The target is an invasion associated locus B family protein from Alphaproteobacteria, possibly a single domain of it. Its site combines hydrophobic side chains on strands with neighbouring, partly polar loops. The binder is a 116-residue nanobody, numbered sequentially rather than by an antibody scheme. All structures and binding outcomes here are predicted, and none is measured.

Target sequence: MPVTPRECTMLMIRRRWLLATLAAIATLGGASAQDVAAWRVECTGDGKALDCRAVQQLFQRVQNQGDRLLVAVLVRRPPDAKTAQMTMQLPLGVNLTEAIRVRVDGGAPERQPIQTCTNVGCFVSMSVNDKFLAAMRTGKELKLTVYDTNKKPVEMSLPLLGFALAYDKVKS

Starting nanobody, the first baseline: QVQLQESGGGLVQAGGSLRLSCAASGNTDGIFYMGWYRQAPGKEREFVAGILFGIPNYADSVKGRFTISRDNAKNTVYLQMNSLKPEDTAVYYCAAQKGFRTPLYWGQGTQVTVSS

This is the structural model for those sequences.
């Protein structure tokens, strides 16, 4: 069983709470195509060692529209790892032949290939060196550039507010 | 700025078909999403169908009856509506999104009326 009832409930509860928090934002009209989401800590474990990650998700929402995940970013630090690992989940349909670009604010971009796609999205993982991690801890936005089917760039921005606190909880 | 212009609405008998079009003009670079929404009198605007990075998605109430498609060269999205029901009566709005964390652009809407 790849997903336990407890894991499903925890993920669904967090998603619903984020939606409830943003309900007031949605009533202010479609001024934003995204939910304001805090970086949060998710841990999995069933009597074994905990595997924790800092998570940020961006959803597309408009009045009475069903939620659509646009991007998810997960950051973990395994106990024996030299660097943090960042995994990004992108929408199906992004161009697979173009490496994505990842940067903090106006910093130098990192180019990363899309590694695999499943029925829930396309995935990119990268090691987060100390310089990039320091930028994420103090920066304002994590910026991803993906490409559409015509190889035209589309930029995604996620706020970094709260990342440092969430990450401090996962690296221990 | 992006401007959206809908066309193809009208009056049709139940069981009939209509094809809506929405042309995007202006600064259309970076549009990654186009979709259709509808608003019946006294109700909130609701999602009908959308294309995100070329992948279609539909509200449950229209699956199997409506088909969304996009001509990227013309920056135009289409909604083919078959087996129309009186419950489909609404103003249909086109929407587009070109930047994450930015508002959707909206068209002015086109009326669809399905008579029994």
């Amino acid at each position: 069983m790849p997903v336990t009832p407890r894991e499903c409930t925890m993920l669904m509860i967090r998603r619903r709470w984020l939606l409830a928090t943003l309900a007031a934002i949605a009533t202010l009209g479609g001024a934003s195509a995204q939910d304001v989401a805090a970086w949060r800590v998710e841990c999995t474990g069933d009597g074994k060692a905990l595997d924790c990650r800092a998570v940020q998700q961006l959803f597309q929402r408009v009045q009475n529209q069903g939620d659509r995940l646009l991007v998810a970013v997960l950051v973990r630090r395994p106990p024996d790892a030299k660097t943090a690992q960042m995994t990004m989940q992108l929408p199906l349909g992004v161009n697979l032949t173009e490496a994505i670009r990842v940067r903090v604010d106006g910093g130098a971009p990192e180019r990363q290939p899309i590694q695999t796609c499943t029925n829930v999205g396309c995935f990119v993982s990268m090691s987060v060196n100390d310089k990039f991690l320091a930028a994420m801890r103090t920066g304002k936005e994590l910026k991803l550039t993906v490409y559409d089917t015509n190889k035209k760039p589309v930029e995604m921005s996620l706020p970094l507010l709260g990342f440092a606190l969430a990450y401090d909880k996962v690296k221990s | 700025q992006v401007q959206l212009q809908e066309s193809g609405g009208g009056l049709v008998q139940a069981g009939g078909s209509l094809r809506l079009s929405c042309a995007a003009s202006g600064n259309t670079d970076g549009i990654f999403y186009m979709g259709w929404y509808r608003q019946a009198p006294g109700k909130e605007r609701e999602f009908v169908a959308g294309i995100l990075f070329g992948i279609p998605n539909y509200a449950d109430s229209v699956k199997g009856r409506f088909t969304i498609s996009r001509d990227n060269a013309k920056n135009t999205v289409y909604l083919q509506m078959n087996s129309l029901k009186p419950e489909d009566t609404a103003v249909y709005y086109c929407a587009a999104q070109k930047g994450f964390r930015t508002p959707l652009y909206w068209g002015q809407g086109t009326q669809v009326t399905v008579s029994s």

Initially, the binder's Phe53 and Phe100 lie against target Val154 and Met156, its Leu52 and Ile55 meet the loop around target Pro91, and its Arg101 pairs with target Glu141.

## Candidate 1

With methionine in place of Leu52 and tyrosine in place of Asn57, both in CDR2, the modelled interface improves. Met52 keeps target Leu70 and Pro91 but releases Arg68. Tyr57 rests against that arginine, which asparagine only grazed, plausibly because a ring offers it a broader surface. Both mutations enter the baseline.

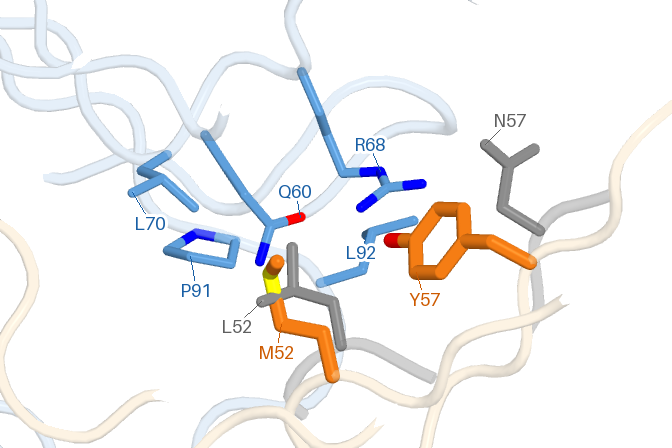
Methionine in place of Leu52 and tyrosine in place of Asn57 near target Arg68, Leu70 and Pro91, with old side chains gray, new ones orange and target residues blue. Only one of the repeated predictions is pictured each time, with dashes for its possible hydrogen bonds; the discussion ignores those that don't recur across predictions.

## Candidate 2

Tyrosine in place of Phe32 (CDR1) and glutamate in place of Gln97 (CDR3) are expected to hurt badly. The original residues contact target Val154 and hydrogen-bond to target Gln60, respectively. No reliable pose emerges, so contacts cannot explain the loss.

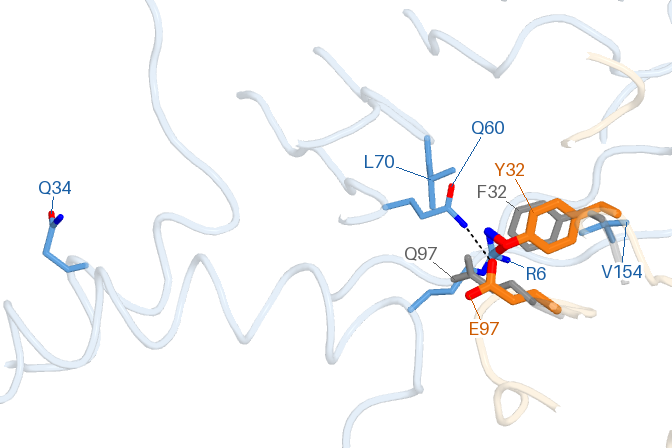
Tyrosine in place of Phe32 and glutamate in place of Gln97, near target Gln60 and Val154.

## Candidate 3

Tyrosine in place of Phe32 and glutamate in place of Gln97 return, with glycine in place of Phe100. The modelled interaction gets much weaker. Glycine removes a CDR3 ring that covers target Leu70, Pro91, Val154 and Met156, but the pose is uncertain and the other mutations already fare poorly without it.

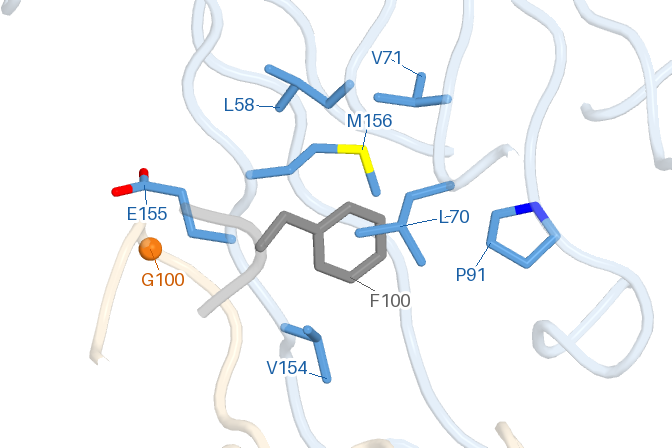
Glycine in place of Phe100, overlaid on the baseline pose near target Leu70, Val154 and Met156.

## Candidate 4

Tyrosine in place of Phe32 and proline in place of Leu104 leave the modelled interaction about level. In a shifted pose, Tyr32 adds target Leu70 to Val154, while Pro104 trades a faint touch on target Gln60 for Ala31 and Ser32. The binder's framework gains contacts, but its Met52 loses target Pro91. Neither mutation is kept.

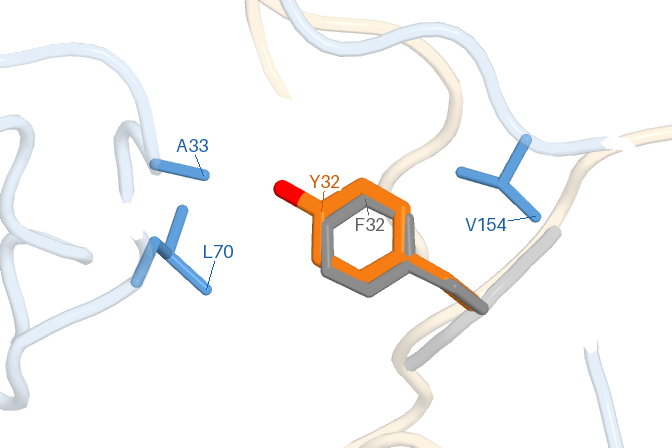
Tyrosine in place of Phe32, beside target Leu70 and Val154.

## Candidate 5

The modelled interface deteriorates with threonine in place of Ile55, asparagine in place of Tyr57 and proline in place of Phe100. Thr55 swaps packing on target Leu92 and Gly93 for a hydrogen bond to the Leu92 backbone, and Asn57 scarcely reaches target Arg68. Pro100 meets target Leu58 and Leu70 but loses Pro91, Val154 and Met156. The pose shifts, and new hydrogen bonds from binder Asn72 apparently do not compensate.

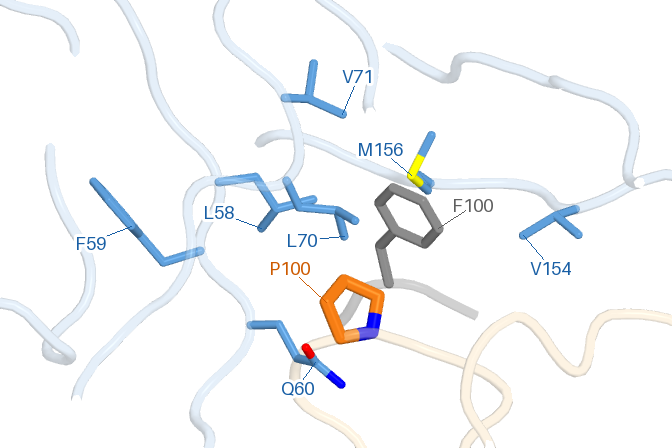
Proline in place of Phe100, among target Leu58, Leu70, Val154 and Met156.

## Candidate 6

Histidine in place of Phe32, tryptophan in place of Ile55 and glycine in place of Arg101 are expected to hurt severely, leaving no trustworthy pose. Glycine cannot reproduce the arginine's salt bridge, which in this baseline is to target Asp35. Tryptophan may also crowd target Leu92 and Gly93.

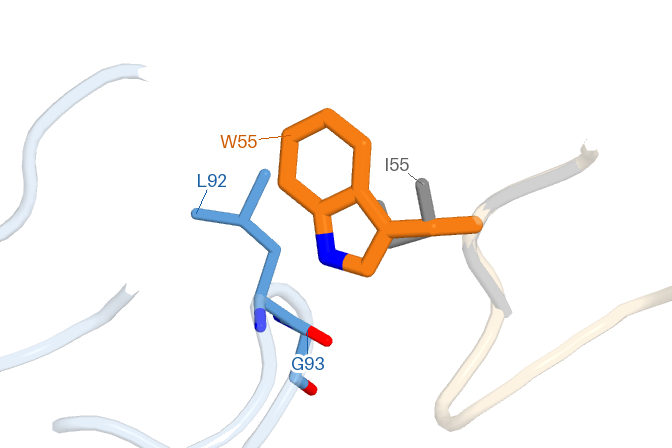
Tryptophan in place of Ile55, overlaid on the baseline pose beside target Leu92 and Gly93.

## Candidate 7

With valine in place of Phe32 and asparagine in place of Arg101, the modelled interaction gets far weaker and the placement is uncertain. Valine offers target Val154 less surface. Asparagine lacks both the charge for target Asp35 and the length that lies along Leu58, Ser157 and Pro159. Either could matter.

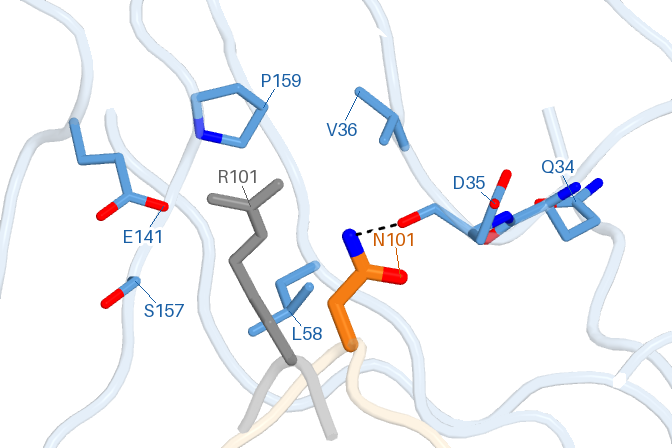
Asparagine in place of Arg101, near target Asp35, Leu58 and Glu141.

## Candidate 8

Valine in place of Ile55 and leucine in place of Phe100 make the modelled interface deteriorate sharply, with no dependable pose. Both stay hydrophobic but shrink, so greasiness alone seems insufficient against target Leu92 and the patch around Leu70 and Met156.

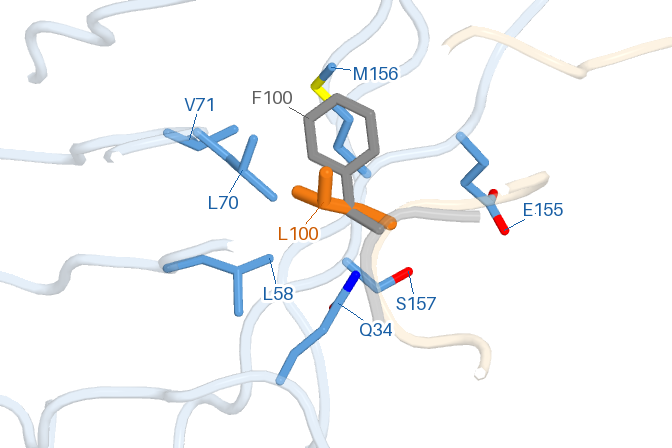
Leucine in place of Phe100, near target Leu58, Leu70 and Met156.

## Candidate 9

Alanine in place of Gly30 and methionine in place of Phe100 are expected to hurt greatly. Gly30 only brushes target Pro153 and Val154, though its flexibility may serve CDR1, and methionine lacks the flat ring that covers target Leu70 and Met156. Without a settled pose, the cause remains open.

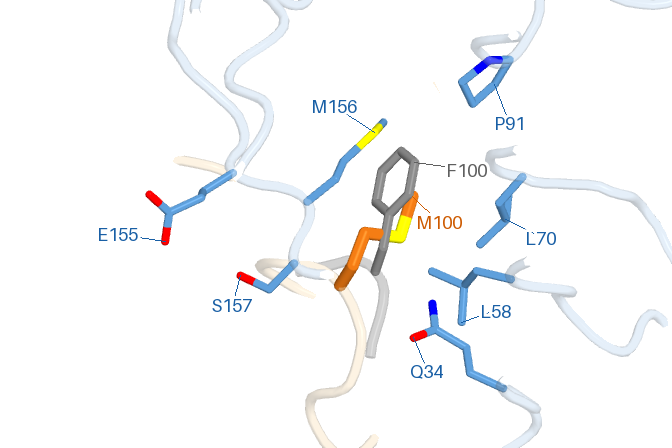
Methionine in place of Phe100, near target Leu70, Pro91 and Met156.

## Candidate 10

Tyrosine in place of Phe32 and glycine in place of Phe100 make the modelled interaction stronger. Tyr32 extends from target Val154 to Leu70 and Met156, both formerly covered by Phe100. Gly100 forms a backbone-to-backbone hydrogen bond with target Glu155, although binder Met52 loses target Pro91. One ring seemingly takes over from another, letting the CDR3 backbone approach the strand.

Both mutations are kept. Candidate 3 differs only by Glu97, which marks that glutamate as harmful in this setting.

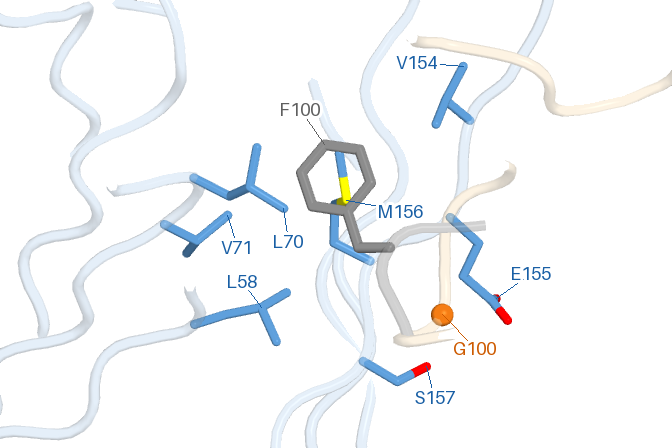
Glycine in place of Phe100, beside target Val154, Glu155 and Met156.

## Candidate 11

The modelled interface deteriorates drastically with asparagine in place of Gly30, arginine in place of Tyr32 and leucine in place of Tyr33. No credible pose remains. Arginine would bring charge to target Leu70, Val154 and Met156, probably a poor match, while leucine removes the ring resting on target Gln60.

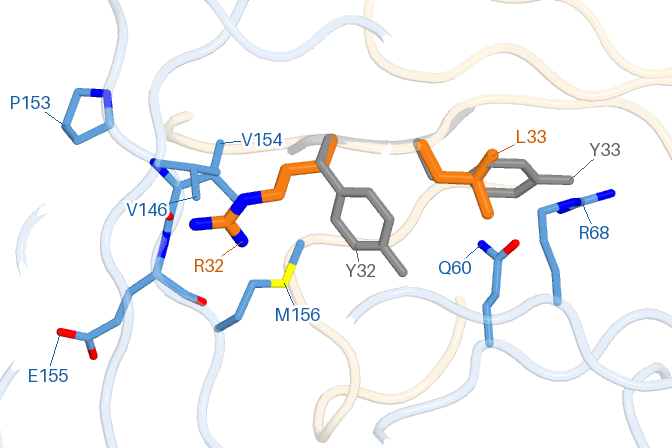
Arginine in place of Tyr32 and leucine in place of Tyr33, overlaid on the baseline pose near target Gln60, Val154 and Met156.

## Candidate 12

Phenylalanine in place of Tyr32 and serine in place of Tyr57 are expected to make little difference. Phe32 covers the same hydrophobic target residues, suggesting that the ring matters more here than the hydroxyl. Ser57 hydrogen-bonds to target Arg68 instead of stacking against it. The baseline stands.

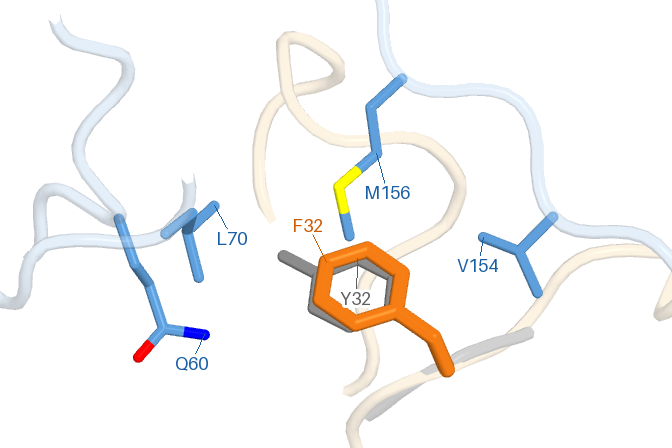
Phenylalanine in place of Tyr32, against target Leu70, Val154 and Met156.

## Candidate 13

With aspartate in place of Tyr58 and serine in place of Gly99, the modelled interaction gets much weaker and has no convincing pose. Tyr58 makes no lasting target contact, and Gly99 only skims target Val154, Glu155 and Met156. These contacts explain little, though serine could restrict the CDR3 backbone.

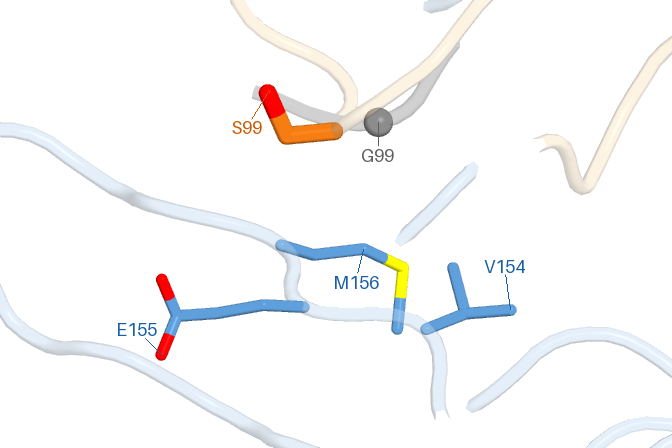
Serine in place of Gly99, near target Val154, Glu155 and Met156.

## Candidate 14

Valine in place of Ile55, asparagine in place of Tyr57 and valine in place of Gln97 are expected to hurt substantially. The shorter Val55 hardly reaches target Leu92 and Gly93, Asn57 still meets target Arg68, and position 97 remains marginal. As the pose shifts, binder Tyr32 loses target Met156 and binder Arg101 loses its salt bridge, by now with target Glu141. These losses may account for the decline.

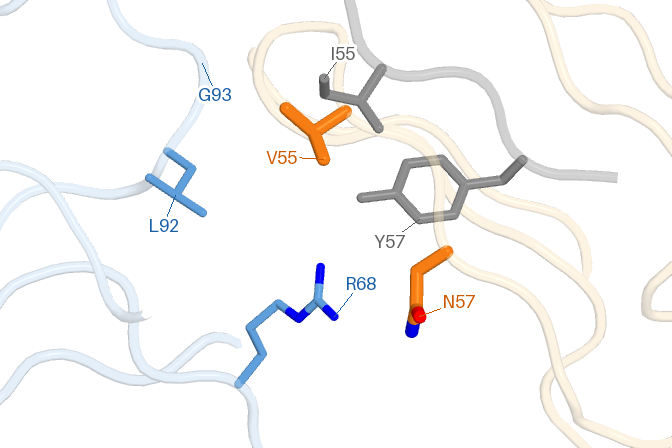
Valine in place of Ile55 and asparagine in place of Tyr57, near target Arg68, Leu92 and Gly93.

## Candidate 15

Tryptophan in place of Gly30, glutamine in place of Tyr58 and tyrosine in place of Arg101 leave the modelled interaction far weaker, without a reliable pose. Tyrosine cannot supply the positive charge facing target Glu141, and tryptophan adds bulk beside target Pro153. Their effects cannot be separated.

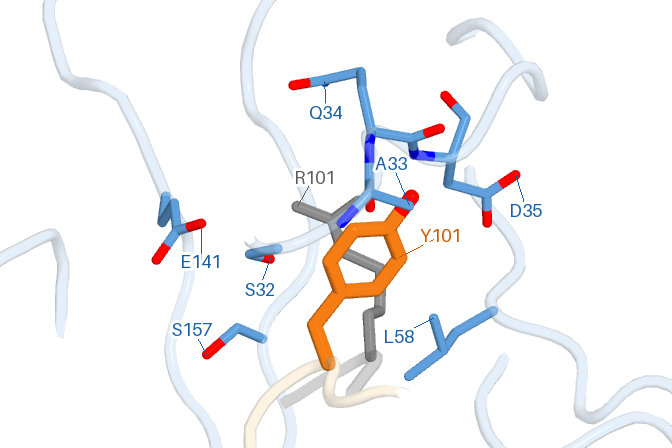
Tyrosine in place of Arg101, overlaid on the baseline pose near target Leu58 and Glu141.

## Candidate 16

With threonine in place of Gly54, glutamate in place of Gln97 and proline in place of Leu104, the modelled interface improves. Where glutamine only grazed target Gln60, Glu97 lies along Gln60, Arg61 and Val62 and hydrogen-bonds to the backbone of the last two. Pro104 newly contacts target Arg61 and Val62, while Thr54 lightly touches target Gly93 and Thr149.

The pose shifts, so binder Tyr32 trades target Met156 for a hydrogen bond to Gln60, and binder Gly100 loses its bond to target Glu155. Since Glu97 hurts in candidate 3, its fit here probably depends on the accompanying mutations. All three join the baseline.

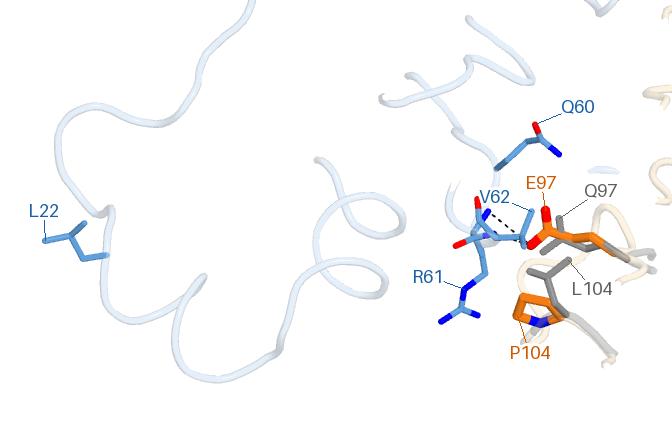
Glutamate in place of Gln97 and proline in place of Leu104, beside target Gln60, Arg61 and Val62.

## Candidate 17

Leucine in place of Glu97 and arginine in place of Gly99 are expected to hurt heavily, and the pose becomes uncertain. Leucine's side chain cannot hydrogen-bond to the backbone of target Arg61 and Val62. Arginine may disturb the backbone pairing that Gly99 now makes with target Ser157.

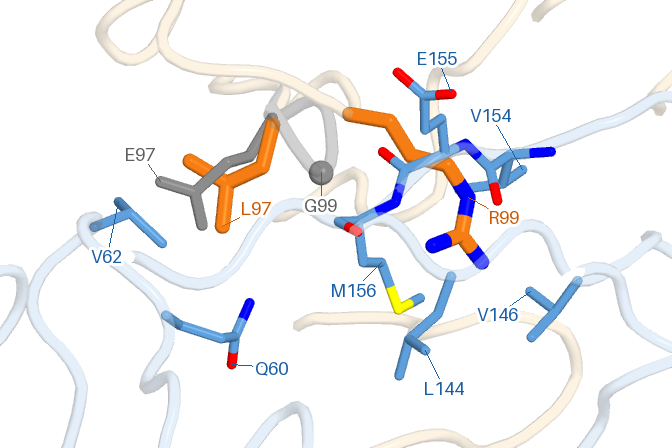
Leucine in place of Glu97 and arginine in place of Gly99, overlaid on the baseline pose near target Gln60, Val62 and Met156.

## What the predictions favor

Candidate 16 is the best design, with a confidently modelled interface and a predicted interaction far stronger than at the start. It combines the mutations of candidates 1, 10 and 16.

Final sequence: QVQLQESGGGLVQAGGSLRLSCAASGNTDGIYYMGWYRQAPGKEREFVAGIMFTIPYYADSVKGRFTISRDNAKNTVYLQMNSLKPEDTAVYYCAAEKGGRTPPYWGQGTQVTVSS

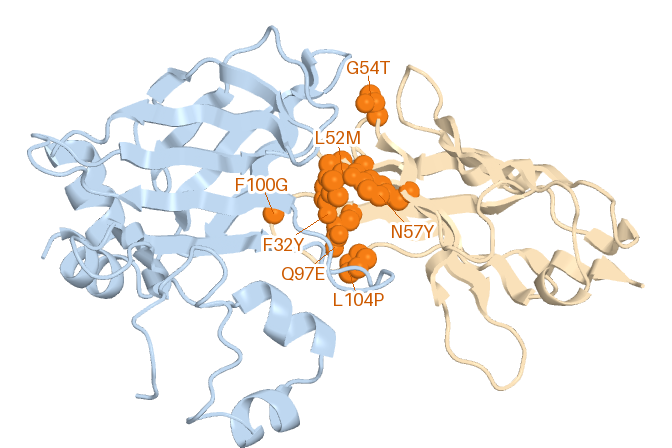
The final complex, with the target pale blue, the binder pale orange and side chains that differ from the start as orange spheres.

The predictions favor hydrophobic cover from binder CDR1 and CDR2: an aromatic ring at 32 over target Leu70 and Val154, Met52 against Leu70 and Pro91, and Ile55 on Leu92 and Gly93. Binder Phe53, never varied, spans the patch from target Pro91 to Met156. At binder position 57, either a ring or a small hydrogen-bonding side chain appears to suit target Arg68.

In CDR3, they favor glycines at 99 and 100 and a long, positive Arg101 facing target Glu141. Binder Glu97 engages the target's Gln60 to Val62 loop, but is favored only alongside Thr54 and Pro104.

They disfavor nonaromatic or more polar replacements such as histidine at 32, and replacing Gly30, Ile55, Gly99 or Arg101. Each such mutation comes with others, so these cautions are inferences.